Minibinder design against a putative secreted protein from Ixodes ricinus

A tyrosine on a β-strand marks this site on the tick protein, offering a binder both an aromatic ring to pack against and a hydroxyl for hydrogen bonding. Further strands and loops complete the surface. All structures and binding effects here are computed predictions, not experimental measurements.

Target sequence: MIAALFLVIQLLGQSESQTILCDGDFPNATEVMVKLPRTYRLQSAFNVSNLDCVYQVFYNITHRNKTYKKYNLVYMYTVKKYKDFQDQPFYVRGVENYTIILAYKPDEYFQPEKKELILYSDKETCMVTKDPNSHFTSNVCSLLVTEASFYDPRKECTQAFIRHCGHAAYNFTSISRCVNRTDYN

Starting binder sequence: MTKRVRKLVARMLFYLMAAQQSGDIHENIRRMVADVREFYPDATDEEIREALAEFLKEQGIPPQ

The 64-residue binder has three helices. Helix 1 lies across that tyrosine, target Tyr75, while helix 3 reaches target Asn50 and Lys80. Residues below belong to the binder unless identified as the target's. Each round mutates the parent, the best design up to that point, and is compared with it.

Round 1. Once L13M+N28V is in the sequence, predicted affinity is lower, and the parent stays. Leu13 on helix 1 rests against target Asn50 and Leu51, whereas Asn28 on helix 2 has no consistent contact. The variant cannot be placed reliably on the target, and neither mutation can be singled out as the cause.

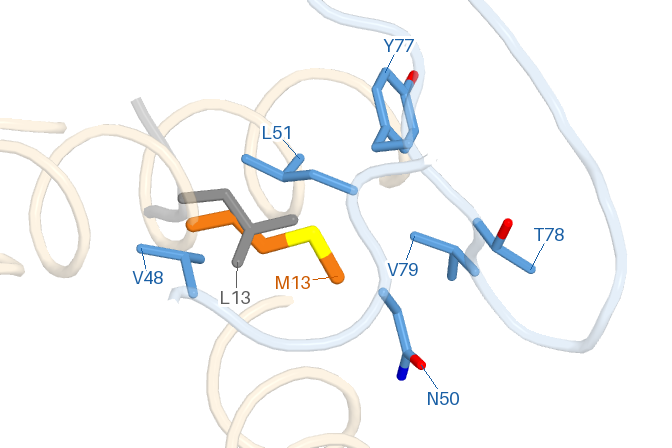
L13M is shown with the old side chain gray, the new one orange, and target residues including Asn50, Leu51 and Tyr77 blue. Here and below, any dashes link polar atoms that lie close in one sampled model; some don't hold up in repeat predictions, and the text doesn't count them.

Round 2. The modeled complex suggests that M17F+N28V loosens binding relative to the parent, so both are dropped. Met17 on helix 1 nestles among target Phe46, Leu51, Val54 and Tyr75. A rigid ring may fit there less well than flexible methionine, but the variant's position is uncertain and N28V could also contribute.

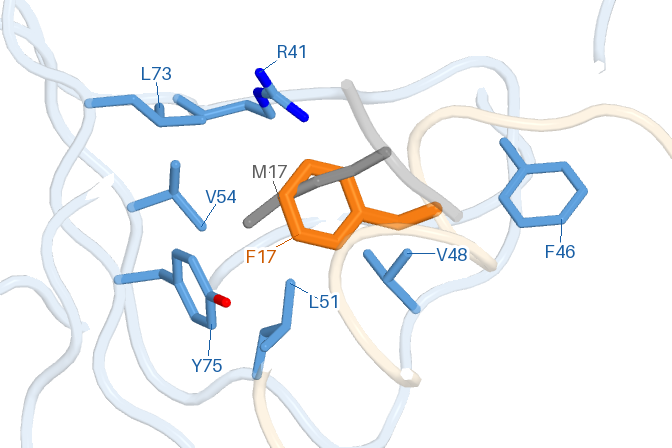
M17F is shown among target Phe46, Leu51, Val54 and Tyr75.

Round 3. The K57R form of the binder is predicted to grip the target about as tightly as the parent and is not adopted. Lys57 on helix 3 has no stable partner. Arginine brings its positive charge near target Lys80, also positive, and adds no favorable contact.

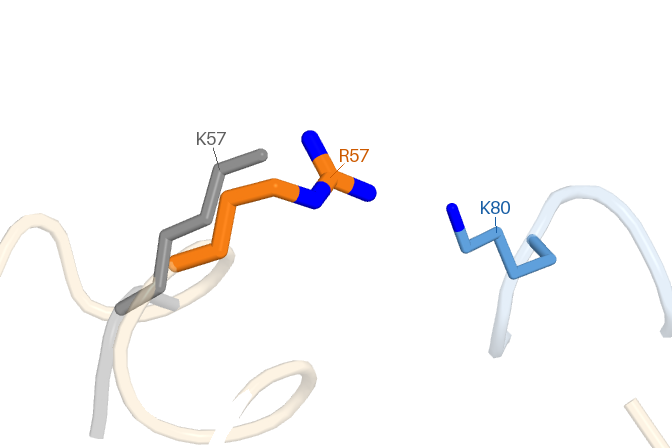
K57R is shown beside target Lys80.

Round 4. With E58D in the sequence, computed affinity is higher, and this variant becomes the parent. Glu58 on helix 3 packs against target Asn50 and hydrogen-bonds to it, and Asp58 does the same. The contacts do not explain the gain, although a shorter side chain may give up less freedom on binding.

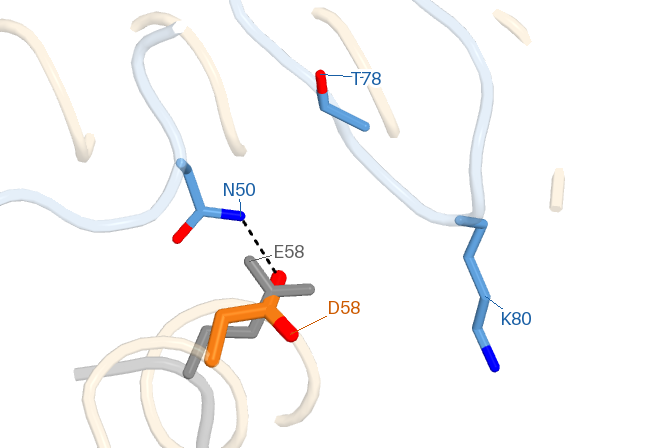
E58D is shown with target Asn50, Thr78 and Lys80.

Round 5. Modeling suggests that M17F alone greatly loosens binding, and it is discarded. Methionine's packing among target Phe46, Leu51, Val54 and Tyr75 gives way to a complex with no dependable arrangement. Both side chains are hydrophobic, so the likely problem is shape: methionine can bend into spaces that a broad ring cannot enter.

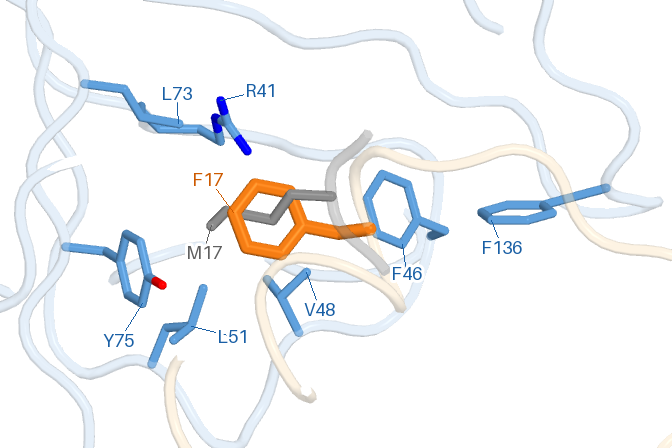
M17F is shown with target Phe46, Leu51, Tyr75 and Phe136.

Round 6. The L16K form is expected to grip far less tightly, so leucine stays. Leu16 on helix 1 leans on target Phe46, while the lysine variant finds no convincing placement. Pressing a charge against this nonpolar surface probably costs it hydration with little in return.

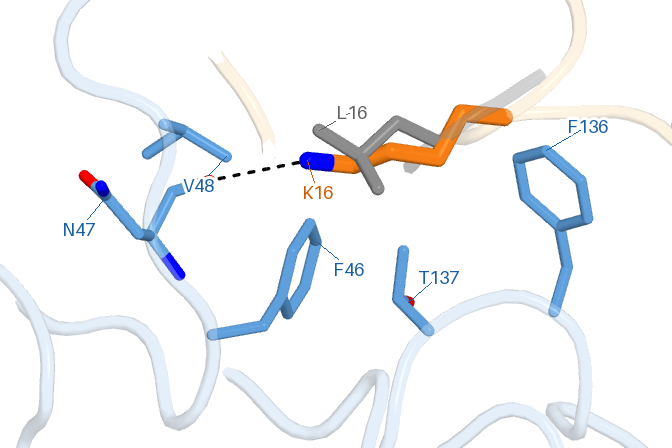
L16K is shown near target Phe46, Val48 and Phe136.

Round 7. Once E54F is introduced, predicted affinity falls, and the parent stands. Glu54 on helix 3 forms a salt bridge with target Lys80. Phenylalanine packs against target Val79 and Lys80 but cannot pair with the charge, and target Asn50 loses its hydrogen bond from Gln59 and its packing with Asp58. These losses appear to outweigh gains at target Phe136 and Lys114.

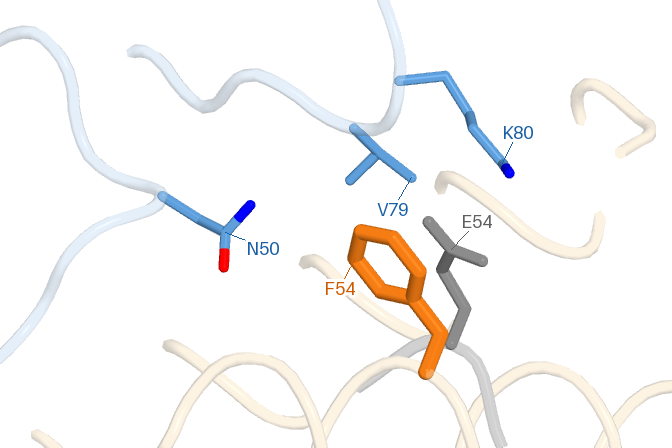
E54F is shown with target Asn50, Val79 and Lys80.

Round 8. The modeled complex suggests that A10I+E54Y loosens binding, and neither is kept. Ala10 on helix 1 touches target Tyr77 and hydrogen-bonds through its backbone to target Tyr75. Isoleucine reaches target Asp84 and Gln86 too, but that bond disappears and the binder shifts. Tyr54, like Phe54, forfeits the salt bridge, and the same contacts with target Asn50 go. Either crowding at 10 or the ring at 54 could be responsible.

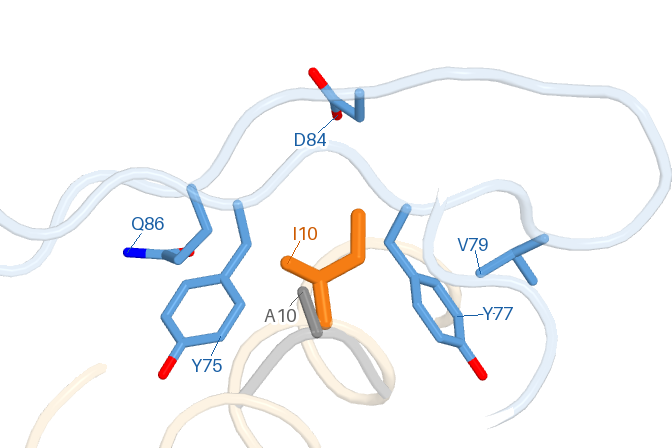
A10I is shown with target Tyr75, Tyr77, Asp84 and Gln86.

Round 9. The R6D+Q59Y form is predicted to hold the target much less tightly and is set aside. In the parent, Arg6 on helix 1 lies against target Val79 and Tyr82, and Gln59 on helix 3 hydrogen-bonds to target Asn50. Without a trustworthy variant structure, the charge reversal and the loss of the amide both remain suspects.

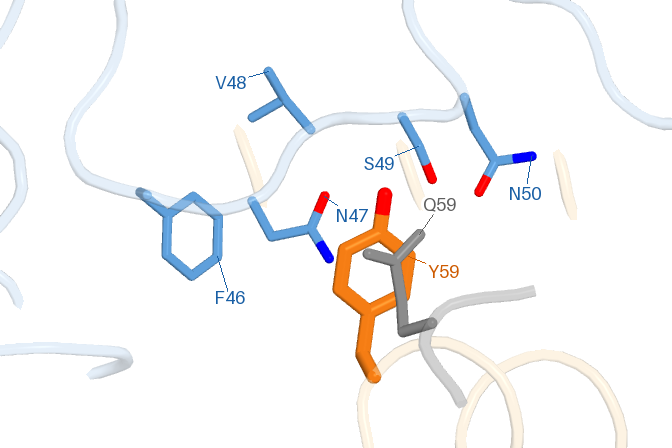
Q59Y is shown beside target Val48, Ser49 and Asn50.

Round 10. With Q59L in place, computed affinity is far lower, so Gln59 remains. Leucine is similar in size but cannot make glutamine's hydrogen bond to target Asn50, and no clear binding mode emerges. This single change suggests that the target loop needs a polar partner here.

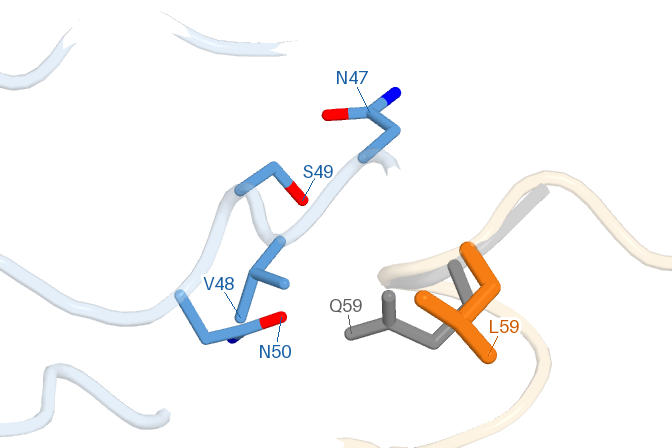
Q59L is overlaid on the parent's pose, with target Asn47, Val48, Ser49 and Asn50.

Round 11. Modeling suggests that L13M+F14Y+Q21M+Y40F leaves binding about unchanged, and the parent is retained. Met13 trades target Asn50 for target Val48 and Tyr77. On helix 1, Tyr14 preserves phenylalanine's packing with target Leu73, Tyr75, Gln88 and Phe90, adding a hydrogen bond to target Tyr104. In the binder's loops, Met21 settles on target Ser138 and Phe40 loses a faint contact with target Gln86. Gln59 switches its hydrogen bond from target Asn50 to the backbone of target Ser49. Gains and losses may cancel.

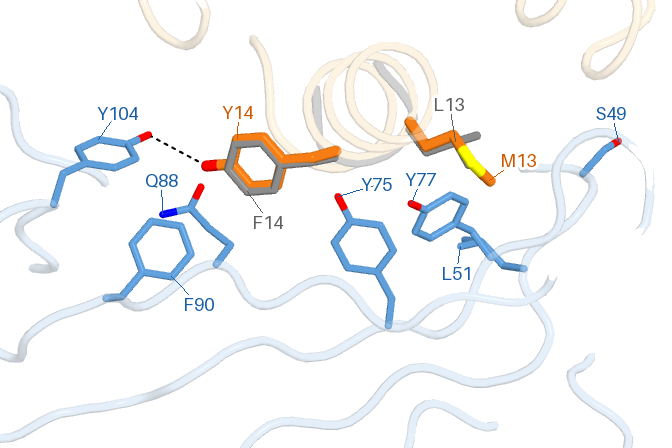
F14Y and L13M are shown with target Leu51, Tyr75, Tyr77, Phe90 and Tyr104.

Round 12. The G23P form is predicted to grip more tightly and becomes the parent. Gly23, in the loop after helix 1, has no lasting contact, whereas proline meets target His135. Hydrogen bonds also appear from Ala18's backbone to target Lys114 and from Gln59 to the backbone of target Ser49. Proline may help by stiffening the loop as well as by adding surface.

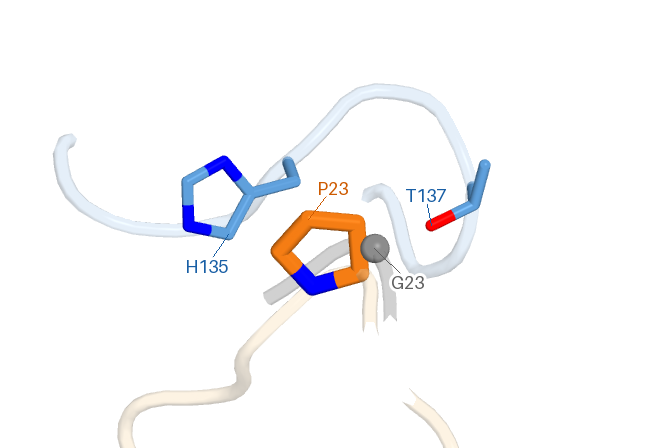
G23P is shown with target His135 and Thr137.

Round 13. Once Q20E+S22T is in the sequence, predicted affinity rises, and both loop mutations carry forward. Gln20 grazes target Asn133, and Glu20 only brushes target Asn133 and His135. Thr22 replaces serine's faint touch on target His135 with a backbone hydrogen bond to target Thr137. Leu13 shifts toward target Val48 and Tyr77 and Pro23 leaves target His135, so the gain may reflect a wider adjustment.

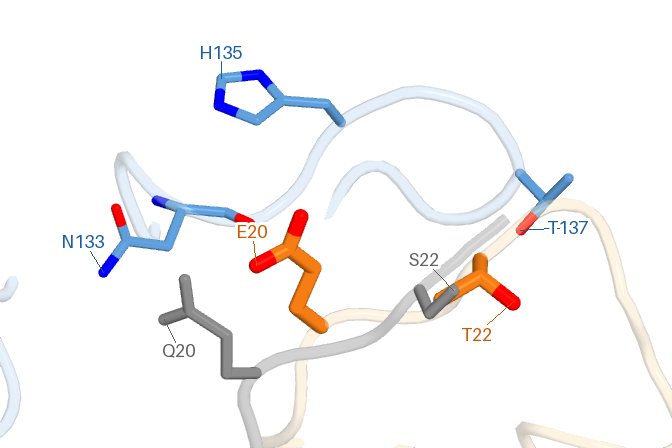
Q20E and S22T are shown with target Asn133, His135 and Thr137.

Round 14. The modeled complex suggests that A10G+L13I tightens binding, and the pair is kept. Gly10 sheds alanine's packing with target Tyr77 and Gln86 but retains the backbone bond to target Tyr75. Ile13 contacts target Tyr75 and Tyr77, where leucine met target Val48 and Tyr77. Thr22 loses its bond, but new backbone hydrogen bonds link Arg6 to target Tyr77 and Lys7 to target Gln86. Removing the methyl may let helix 1 sit closer, though the two effects are not separated.

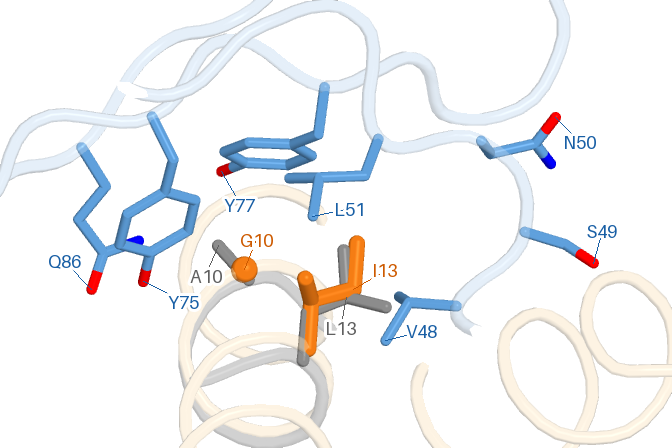
L13I and A10G are shown with target Val48, Tyr75, Tyr77 and Gln86.

Round 15. The K3Y+R6F+E54Q+I61L form is expected to grip more tightly and takes over as parent. Lys3 on helix 1 has no steady partner, while Tyr3 packs against target Tyr82, makes a backbone hydrogen bond with it and also bonds to target Asp84. Phe6 gives up arginine's salt bridge to target Asp84 but spreads across target Tyr77, Thr78, Val79, Tyr82, Lys83 and Asp84. Position 54, already without its salt bridge, moves from target Lys80 to target Val79, and loop position 61 stays out of contact. The aromatic packing is a plausible but unisolated cause.

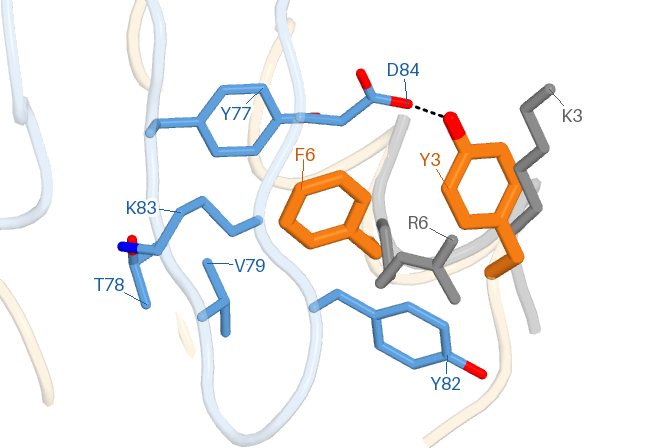
R6F and K3Y are shown with target Tyr77, Val79, Tyr82 and Asp84.

Round 16. With K7Q+M17L+Q21S+D58S in the sequence, computed affinity is lower, and none is kept. Gln7 gains a backbone bond to target Gln86, Leu17 adds target Phe46 to methionine's contacts, and Ser21 bonds to the backbone of target His135 and Phe136. Ser58 keeps aspartate's hydrogen bonds, but both it and Ile13 stop packing against target Asn50. With so much gained, the contacts do not readily explain the decline.

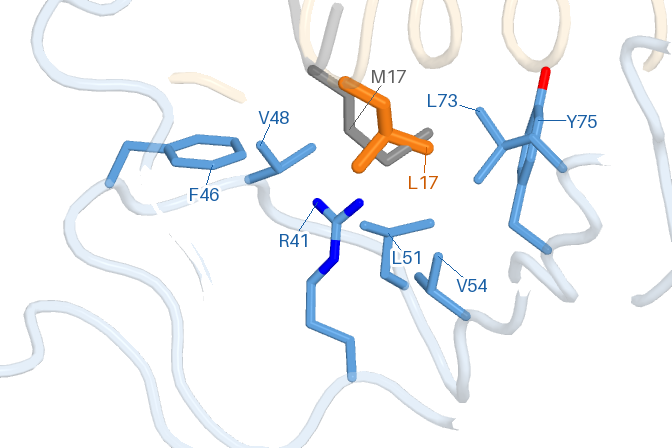
M17L is shown among target Phe46, Leu51 and Tyr75.

Round 17. Modeling suggests that K7R+V9I+Y15F+V33I tightens binding, and all are carried forward. On helix 1, Lys7 only skims target Tyr77 and Gln86, whereas Arg7 hydrogen-bonds to the backbone of target Phe85 and engages target Gln86 through packing and a backbone bond. Ile9 keeps valine's contact with target Val79. Positions 15 and 33, on helices 1 and 2, remain off the interface. Arg7 offers the most visible explanation, but the others may contribute.

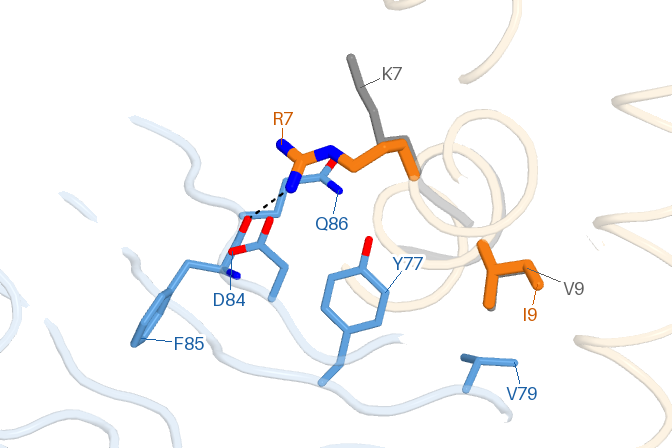
K7R and V9I are shown with target Val79, Phe85 and Gln86.

Round 18. The M1Y+I13F+F14T+D58A form is predicted to grip far less tightly and is rejected. At the N-terminus, Tyr1 matches methionine's contacts, while Phe13 exchanges target Tyr77 for target Asn50. Thr14 hydrogen-bonds to target Tyr75 but loses the ring's packing with target Leu73, Tyr75 and Phe90. Ala58 loses the hydrogen bonds to target Ser49 and Asn50. Weakening a hydrophobic and a polar anchor together probably explains the drop.

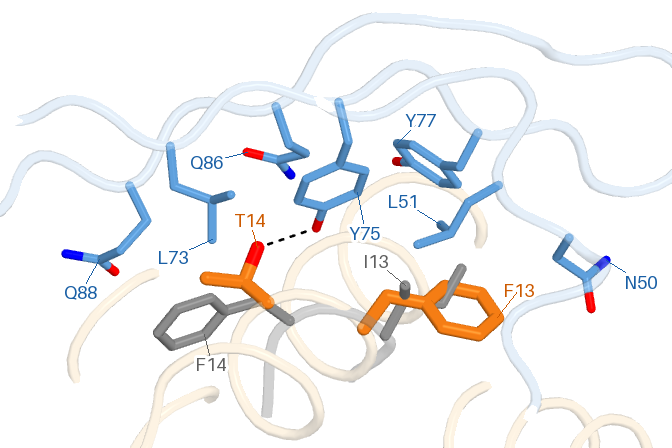
I13F and F14T are shown with target Leu51, Leu73, Tyr75, Tyr77 and Gln88.

The best design overall comes from round 17 and is predicted to bind far better than the start. It carries K3Y+R6F+K7R+V9I+A10G+L13I+Y15F+Q20E+S22T+G23P+V33I+E54Q+E58D+I61L.

Final binder sequence: MTYRVFRLIGRMIFFLMAAEQTPDIHENIRRMIADVREFYPDATDEEIREALAQFLKDQGLPPQ

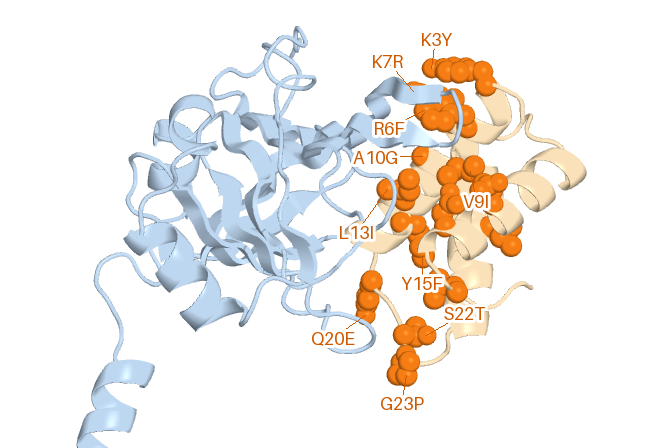
The final complex is shown with the target pale blue, the binder pale orange, and side chains that differ from the start as orange spheres.

The predictions favor a binder whose first helix fits closely against target Tyr75 and Tyr77, with tiny Gly10, branched Ile13 and an aromatic ring at 14 covering target Leu73 and Phe90. They also favor aromatics at 3 and 6 around target Tyr82, and arginine at 7 reaching the backbone of target Phe85. These preferences come from combined mutations, so they are best carried over together.

Single mutations give firmer support to nonpolar Leu16, flexible Met17 and loop residue Pro23, and to polar Asp58 and Gln59 facing target Ser49 and Asn50. The predictions argue against lysine at 16, phenylalanine at 17, an aromatic at 54 and leucine at 59. With less certainty, they also disfavor aspartate at 6, bulk at 10, losing the ring at 14 and removing the carboxylate at 58.